Designing a minibinder against a Bacteroidota NUDIX protein

A tryptophan marks this site on a NUDIX domain-containing protein from Bacteroidota. It lies on a strand beside a phenylalanine and a tyrosine, with histidines and a proline-bearing loop nearby. The binder is a 63-residue miniprotein. Every structure and binding effect described here is computed, and none is measured.

The target sequence: MFNIRVYGLWIMHDHVLLSEEHVKENMVLKFPGGGLEFGEGTIDCLKREFKEELGVEIRIVKHLYTTDFFVRSFLNEKEQVISIYYIVTTNEMYNAIPSFPDIEENRQKFYWQMIAELNPDMFQLPIDKELVKKINGKELEI

The starting binder: SFVEFIAESLESKGPLEMKKVSDDKLIVIFNPTADGKYRQKITLEYDEKNKRYVLERETKKIN

Predicted starting complex, target first:
Amino acid sequence: MFNIRVYGLWIMHDHVLLSEEHVKENMVLKFPGGGLEFGEGTIDCLKREFKEELGVEIRIVKHLYTTDFFVRSFLNEKEQVISIYYIVTTNEMYNAIPSFPDIEENRQKFYWQMIAELNPDMFQLPIDKELVKKINGKELEI
Amino acid sequence: SFVEFIAESLESKGPLEMKKVSDDKLIVIFNPTADGKYRQKITLEYDEKNKRYVLERETKKIN
Repeated sequence: MFNIRVYGLWIMHDHVLLSEEHVKENMVLKFPGGGLEFGEGTIDCLKREFKEELGVEIRIVKHLYTTDFFVRSFLNEKEQVISIYYIVTTNEMYNAIPSFPDIEENRQKFYWQMIAELNPDMFQLPIDKELVKKINGKELEI
Repeated sequence: SFVEFIAESLESKGPLEMKKVSDDKLIVIFNPTADGKYRQKITLEYDEKNKRYVLERETKKIN
């Protein structure tokens, strides 16, 4: 089984937005995004996820990275994960601060993390650690 | 600063209540939100220990 995940690095004034959520009994720090659904492209998926999670309309700046090594799903041991990362921005700063119903108590917390202090050890999932290592090492330009 | 950048960006978008509590803390109040349904208070505050800004929200339905 294959699981396609799409994530966005929303960069603003030398900071990147991070999401913290509960996965089973663990707190996981990650970039906003989610699973690709049948009937949508990866860019459609990311726009949908950002609208759902943050209430913002995004624009894709560029593709950043697609995982090229085997990753077993943390949530389902019978699934292999392919993760796709984009750099994103928004034209509407007024909507950059979420304006959605009260869902804060359940799912996600958000942080603006200074990119210069971004560190693989902040992340729990191997895919995110590898992405951040490549960013720190300048293999990927953001 | 990041707080100043956010504050300046939001000032260009029209009337909202905004309080720069310090160089590291900003409170923004939408009353109502753009869809007219909510009062939303958003706090952006720097966490020195983790070197990142924490975004907190408090949302109340108006009707």

The tryptophan is the target's Trp112. The binder's fourth strand pairs with the strand that carries it, forming backbone hydrogen bonds from Tyr53 to Trp112 and from Leu55 to the target's Phe110. The binder's first helix lies across the target's Met12, His13 and His15. Replacements are always in the binder, and each variant is built on and compared with the running best, initially the starting design.

What does Phe2Tyr + Phe5Ser + Tyr53Asn do? In the helix, Phe2 touches the target's Met12, His13, His15 and Trp112, and Phe5 touches Met12 and His13, while Tyr53 leans on His15. The variant is less likely to bind, by the model. The pose shifts, Tyr2 keeps only His15 and Trp112, Ser5 has no lasting contact, and Asn53 retains just its backbone bond. Losing aromatic cover over this patch probably outweighs the contacts gained elsewhere.

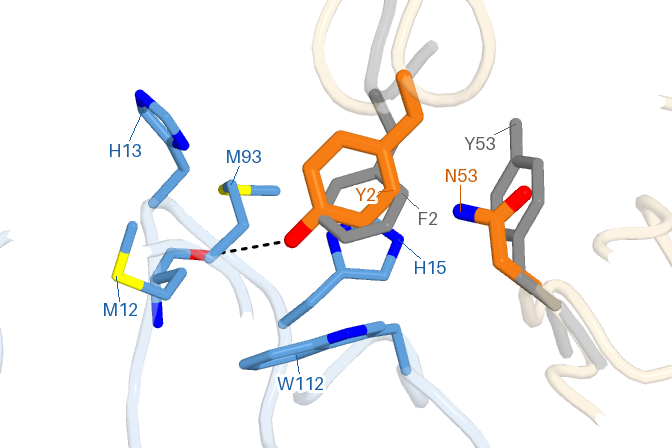
Phe2Tyr and Tyr53Asn near the target's Met12, His13, His15 and Trp112, with old side chains gray, new ones orange and target residues blue. Dashes in these pictures mark polar contacts in a single prediction; the text follows the consensus of the predictions, so the two can differ.

How does Phe2Leu + Pro15Leu + Leu44Gln fare? Phe2 has the same partners as before, Pro15 sits in a loop without steady contact, and Leu44 on the third strand grazes the target's Trp112. This combination is expected to reduce affinity. In a shifted pose, Leu2 reaches Met12 and Trp112 but neither histidine, while the other positions gain nothing. Leucine may be a poor substitute for a flat ring here.

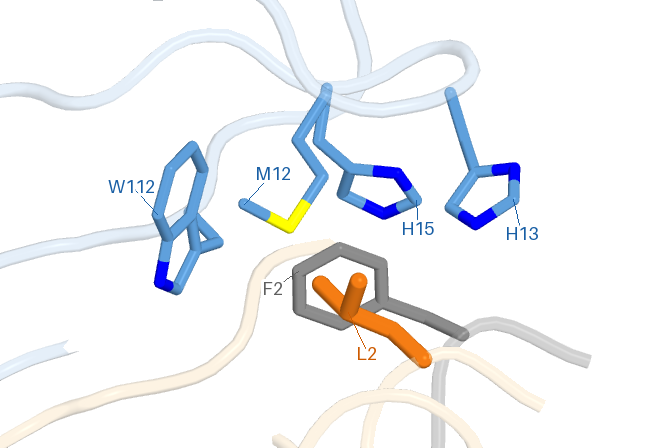
Phe2Leu beside the target's Met12, His13, His15 and Trp112.

What about Ile6Met + Pro32Leu? Ile6 in the helix rests on the target's Met12, and Pro32, in a loop, has no regular partner. By the model, the variant is more likely to bind, and it becomes the running best. Met6 only brushes Trp112 and Leu32 makes no steady contact, so their own contacts explain little. The gain may come from a shift in pose: the binder's Val54 now meets the target's Lys109, and its Arg57 hydrogen-bonds to Gln108, extending the strand pairing.

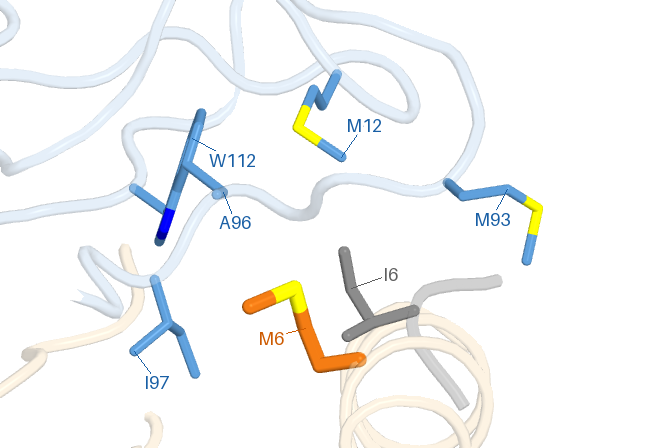
Ile6Met among the target's Met12, Ile97 and Trp112.

Can the binder take Leu10Lys + Arg52Lys + Glu56Ile? Leu10 in the helix now has no steady contact. On the fourth strand, Arg52 lies against the target's Tyr111 and Gln113, and Glu56 skims Arg107, Gln108 and Lys109. The variant is far less likely to bind, by the model, and no reliable pose emerges. Removing an acid near basic target residues could contribute, but no replacement can be singled out.

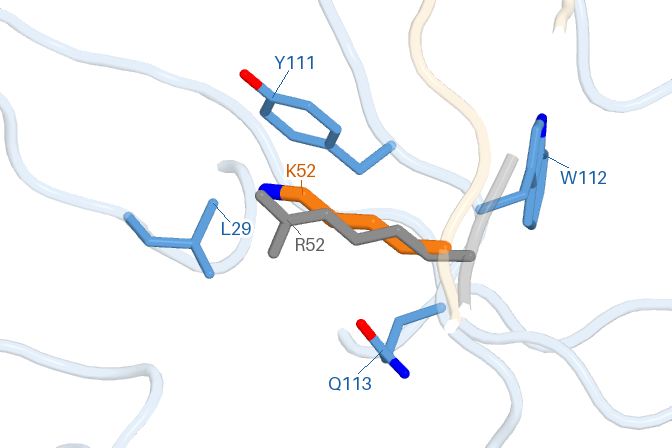
Arg52Lys, laid onto the earlier design's pose, near the target's Tyr111, Trp112 and Gln113.

What follows from Phe2Thr + Ser12Phe? Phe2 now covers the target's His13, His15 and Trp112, while the binder's Ser12, further along the helix, has no steady partner. The pair is expected to reduce affinity greatly. Thr2 holds nothing, the pose moves, and the binder's Val54 loses Lys109. Phe12 finds the target's Tyr94, but a ring there apparently cannot replace the one at position 2.

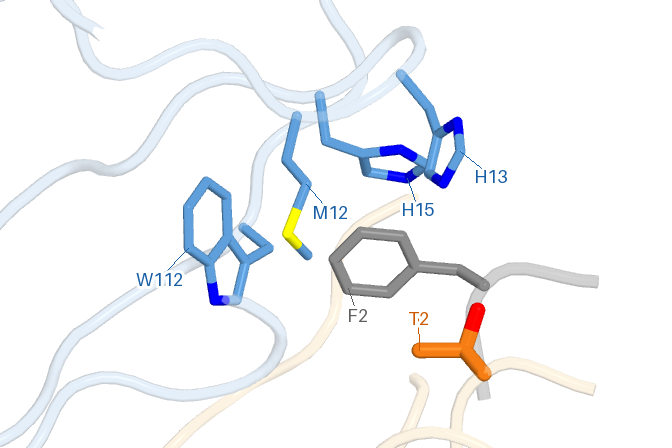
Phe2Thr beside the target's Met12, His13, His15 and Trp112.

How does the helix respond to Phe2Tyr + Ser9Tyr? Phe2 sits against the target's histidines and Trp112, and Ser9 makes no lasting contact. Binding becomes much less likely, by the model. Tyr9 reaches the target's Tyr94, but Tyr2 keeps only Trp112. Its added hydroxyl may keep the ring from settling against both histidines.

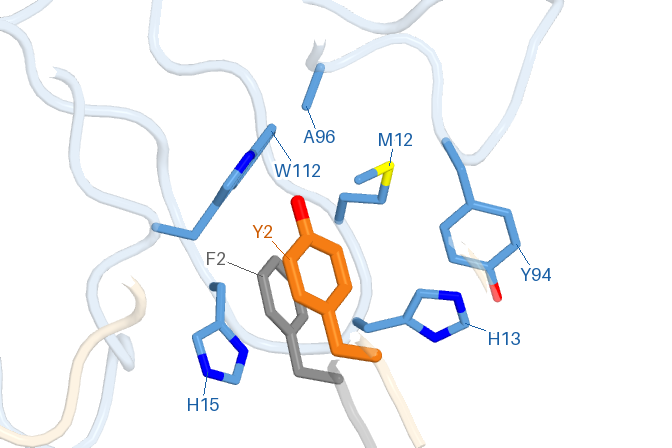
Phe2Tyr near the target's His13, His15, Tyr94 and Trp112.

What happens with Met6Ile + Val54Lys? Met6 grazes the target's Trp112, and Val54 rests on Lys109 and Tyr111. These replacements are expected to reduce affinity. Ile6 touches Ile97, and Lys54 keeps Tyr111 but brings its positive charge close to Lys109. The pose shifts and the binder's Arg57 loses its hydrogen bonds. Repulsion is a plausible cause, though undoing the earlier change at position 6 may also matter.

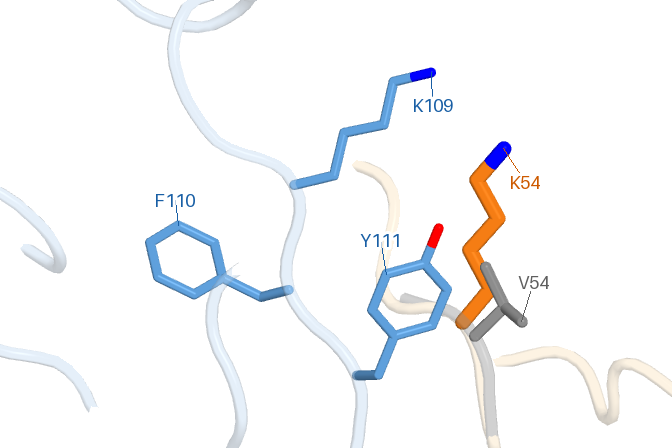
Val54Lys facing the target's Lys109, Phe110 and Tyr111.

Where does Phe2Met + Tyr46Trp + Leu55Arg lead? Phe2 contacts the target's His13, His15 and Trp112, and Tyr46 on the third strand brushes Met114. Leu55 bonds to the backbone of Phe110 and nestles against its ring and Trp112. The model finds the variant far less likely to bind and cannot place it with confidence. A charge among those rings could be costly, as could losing Phe2.

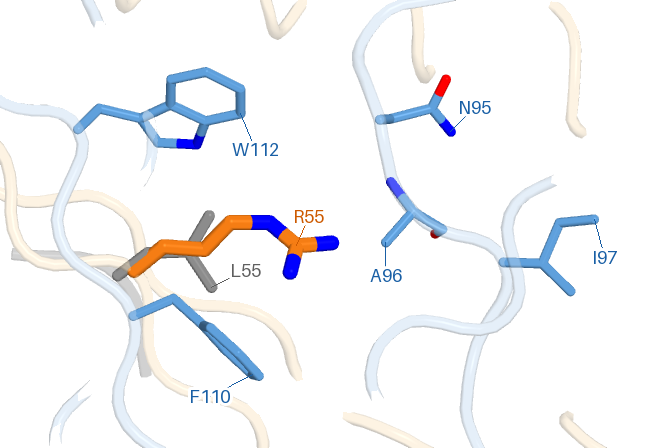
Leu55Arg near the target's Ile97, Phe110 and Trp112.

What comes of Tyr38Trp + Arg52Leu? Tyr38 on the third strand just reaches the target's Ile103, and Arg52 lies on Tyr111 and Gln113. The pair is expected to enhance affinity, and both replacements join the running best. Trp38 spreads over the target's Ile103, Glu104 and Glu105, while Leu52 keeps the arginine's partners. The larger ring probably buries more of the loop, and leucine may suit the face of Tyr111.

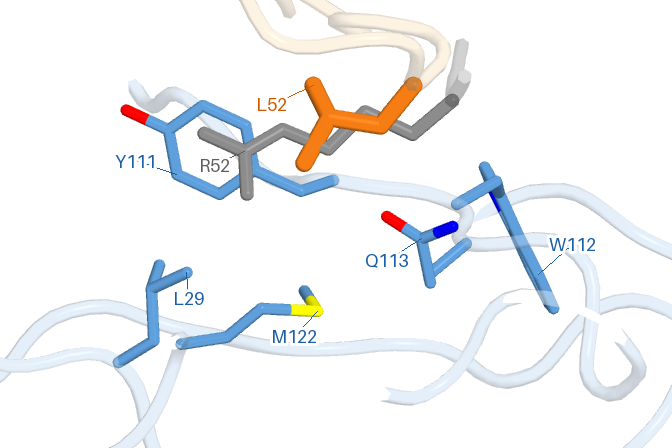
Arg52Leu beside the target's Tyr111, Trp112 and Gln113.

Does Phe30Tyr + Lys60Arg matter? Phe30 on the second strand has no steady contact, and Lys60 on the fourth skims the target's Glu105. The variant is about as likely to bind, by the model, and is not kept. Tyr30 likewise finds no partner and Arg60 still only grazes Glu105, as might be expected of conservative swaps at the margin.

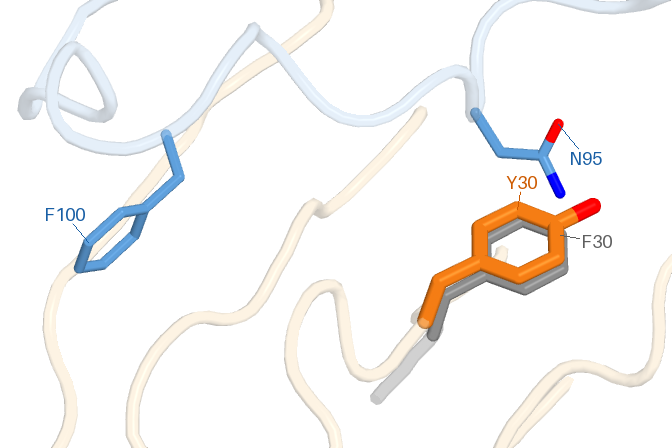
Phe30Tyr near the target's Asn95 and Phe100.

What is the effect of Ser1Asp + Gln40Met? Ser1, at the binder's tip, brushes the target's His13, and Gln40 on the third strand has no lasting contact. Expected affinity hardly changes, so the running best stands. Asp1 hydrogen-bonds to His13, and Met40 lies along the target's Ala96, Ile97 and Pro98. The contacts do not explain why these additions bring no gain.

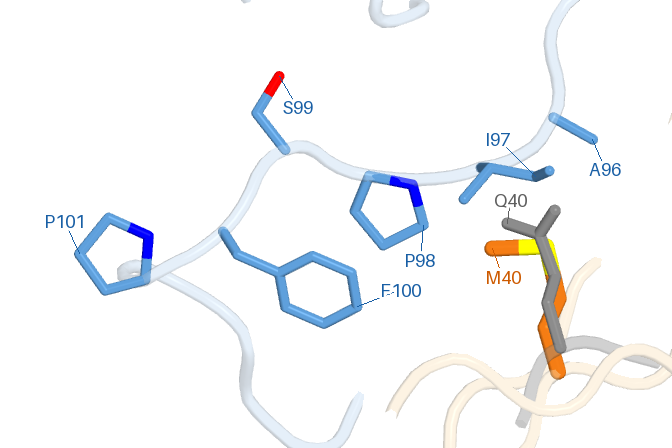
Gln40Met along the target's loop from Ala96 to Pro101.

How about Phe5Tyr + Ser9Thr? Phe5 covers the target's Met12 and His13, and Ser9 lightly touches Met93. By the model, binding is about equally likely, and neither replacement is carried forward. Tyr5 keeps the same partners, and Thr9 settles against Met93. Position 5 seems to have room for a hydroxyl as long as the ring remains.

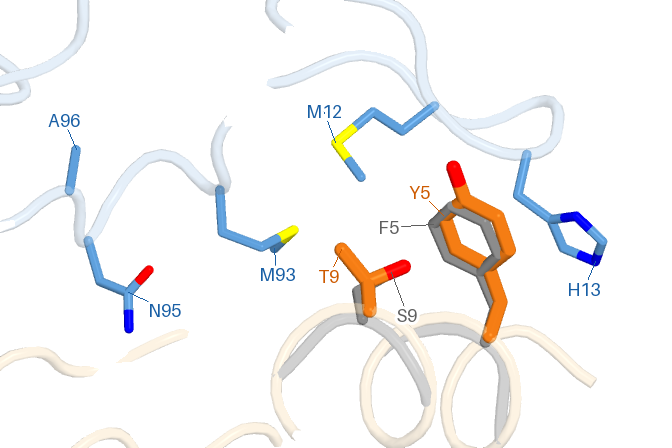
Phe5Tyr and Ser9Thr near the target's Met12, His13 and Met93.

What does Phe2Tyr + Leu55Ile bring? Phe2 touches the target's His13, His15 and Trp112, and Leu55 touches Phe110 and Trp112. Together the replacements are expected to reduce affinity sharply. Tyr2 hydrogen-bonds to His15 but gives up its other partners, and the binder's Tyr53 loses His15. Ile55 keeps Phe110 and the backbone bond but misses Trp112. Both positions thus leave the tryptophan, probably at a cost the new bond cannot repay.

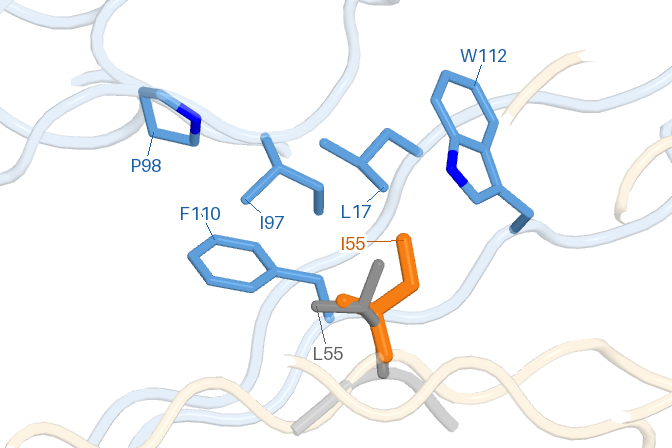
Leu55Ile among the target's Leu17, Phe110 and Trp112.

And Phe2Tyr + Ser9Gln? Phe2 again starts against the target's histidines and Trp112, with Ser9 grazing Met93. This variant is much less likely to bind, by the model. In the shifted pose, Tyr2 merely brushes the target's Tyr94, Gln9 has no steady contact, and the binder's Tyr53 leaves His15. The helix appears to have lost its anchor.

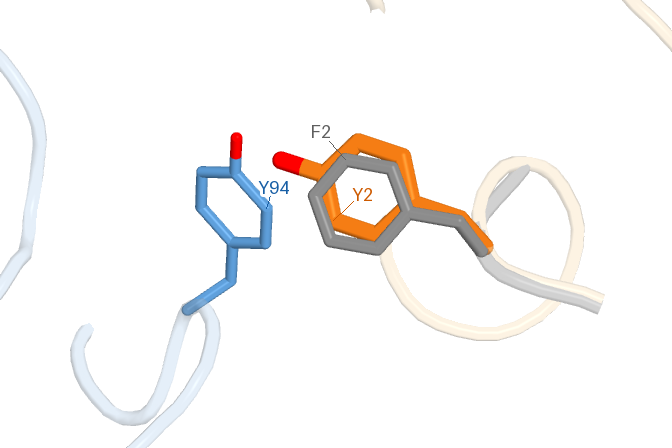
Phe2Tyr near the target's Tyr94, with the old binder laid onto the new pose.

What results from Ser9Tyr + Gln40Met + Arg57Leu? Ser9 skims the target's Met93, Gln40 has no steady partner, and Arg57 hydrogen-bonds to the target's Gln108 and the backbone of its Leu54. The variant is expected to enhance affinity and becomes the running best. Tyr9 rests on Met12, Met40 on Pro98 and Phe100, and Leu57 on Phe110 while keeping the backbone bond to Gln108. The binder's Met6, Lys13 and Phe30 also gain contacts.

Broader nonpolar packing probably outweighs the arginine's lost bonds, though the credit cannot be divided. Ser9Tyr appeared earlier in a much poorer variant, which suggests that its companion there, Phe2Tyr, was the burden.

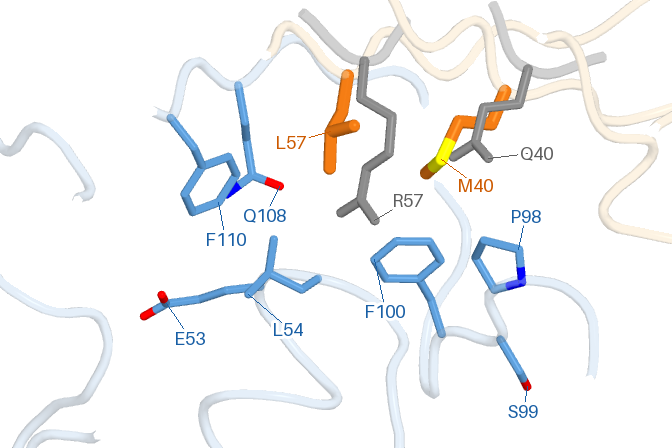
Arg57Leu and Gln40Met near the target's Leu54, Pro98, Phe100, Gln108 and Phe110.

How does the fourth strand take Leu52Tyr + Leu55Met? Leu52 touches the target's Tyr111 and Gln113, and Leu55 touches Phe110 and Trp112. The model sees little change in the likelihood of binding, and the running best stays. Both new residues keep those partners, and the backbone bond survives. Flexible methionine reaches Trp112 where isoleucine did not, which may be why it is tolerated.

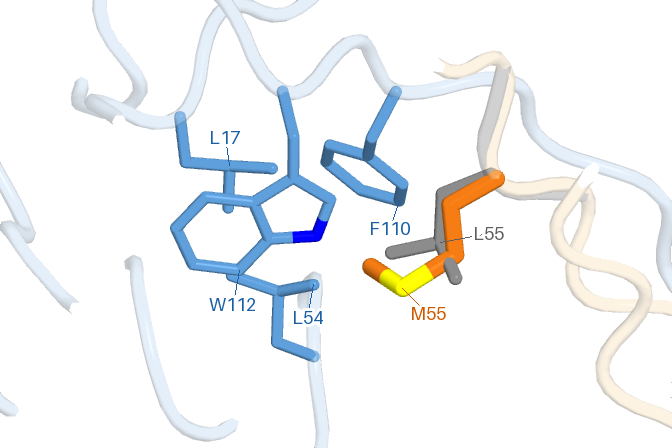
Leu55Met among the target's Leu17, Leu54, Phe110 and Trp112.

What becomes of the design with Phe2Tyr + Lys13Pro? Phe2 holds the target's histidines and Trp112, while the binder's Lys13 hydrogen-bonds to Asn95 and touches Ala96. A large reduction in affinity is expected. The binder adopts a different pose, with Tyr2 bonded to His15 and touching Met114, and Pro13 without steady contact. Proline lacks the amide hydrogen a helix needs, so it may compound the loss of Phe2.

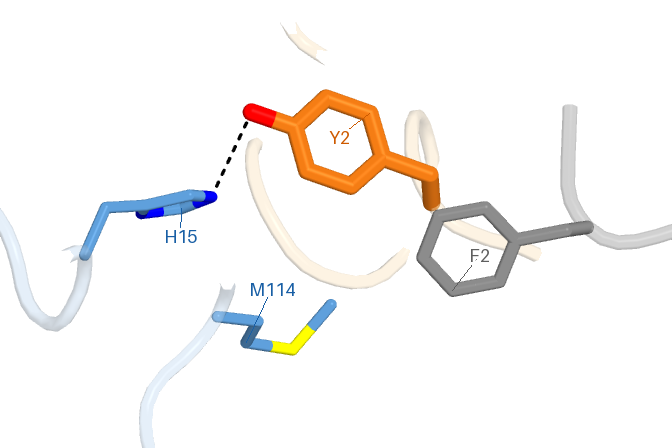
Phe2Tyr near the target's His15 and Met114, with the old binder laid onto the new pose.

What do the tryptophans of Leu32Trp + Tyr53Trp + Glu56Trp do? Leu32 by now lies against the target's Pro98, Phe100 and Ile103, Tyr53 leans on His15, and Glu56 forms a salt bridge with Arg107. The variant is less likely to bind, by the model. Trp32 trades its loop partners for the target's Gly55, Trp53 keeps only the backbone bond, and Trp56 touches Arg107 and Lys109 without pairing charges. The extra bulk seems to displace better-matched contacts.

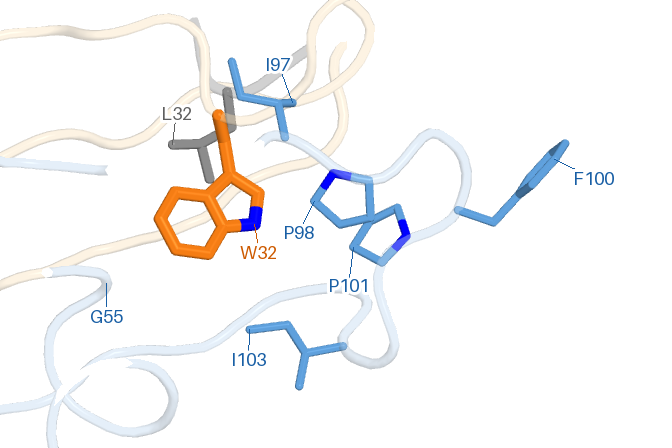
Leu32Trp near the target's Gly55, Pro98, Phe100 and Ile103.

What does Glu56Asn + Glu58Asp change? Both glutamates, on the fourth strand, form salt bridges with the target's Arg107. Replacing them is expected to reduce affinity. Neither new residue makes steady contact, and some packing against the target's Ala96, Pro98 and Phe100 is lost too. Asparagine lacks the charge, and aspartate is probably too short to reach.

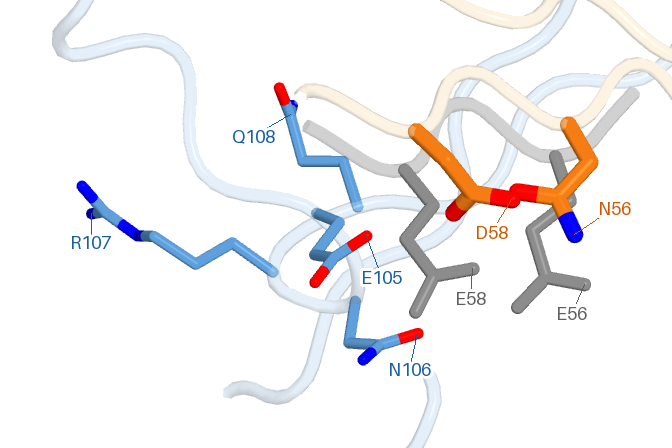
Glu56Asn and Glu58Asp facing the target's Glu105, Asn106, Arg107 and Gln108.

The best design overall carries Ile6Met + Ser9Tyr + Pro32Leu + Tyr38Trp + Gln40Met + Arg52Leu + Arg57Leu. By the model, it is far more likely to bind than the starting design, and its interface is predicted with confidence.

Its sequence: SFVEFMAEYLESKGPLEMKKVSDDKLIVIFNLTADGKWRMKITLEYDEKNKLYVLELETKKIN

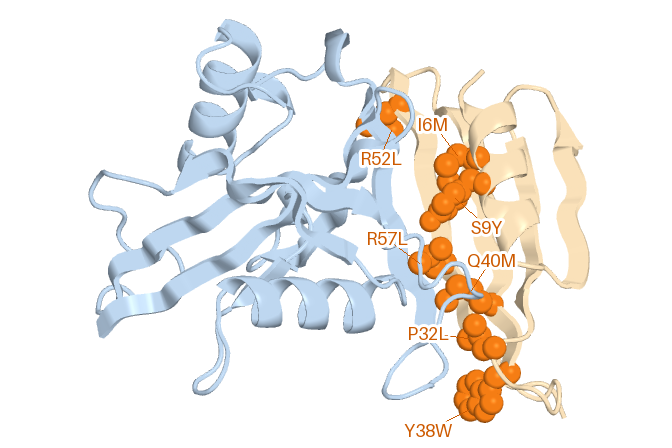
The whole final complex, with the target pale blue, the binder pale orange and the side chains that differ from the start as orange spheres.

What does this target want from a binder? The predictions favor a strand whose backbone pairs with the target from Glu105 to Trp112. Along it, they favor leucine or methionine at binder position 55 against Phe110 and Trp112, leucine at 57 against Phe110, and leucine or tyrosine at 52 against Tyr111. Tyr53 covers the target's His15, uncharged Val54 sits beside Lys109, and glutamates at 56 and 58 pair with Arg107.

In the helix, the predictions favor phenylalanine at position 2 against the target's His13, His15 and Trp112, with phenylalanine or tyrosine at 5, Met6 and Tyr9 around Met12. The target's loop from Ile97 to Glu105 takes nonpolar cover from the binder's Phe30, Leu32, Trp38 and Met40.

Every variant that replaces Phe2, even with tyrosine, is predicted to fare worse. The predictions also argue against lysine at 54, arginine or isoleucine at 55, shortened or neutralized glutamates opposite Arg107, tryptophan at 32 or 53, and proline in the helix. Because replacements always came in groups, each of these preferences is an inference.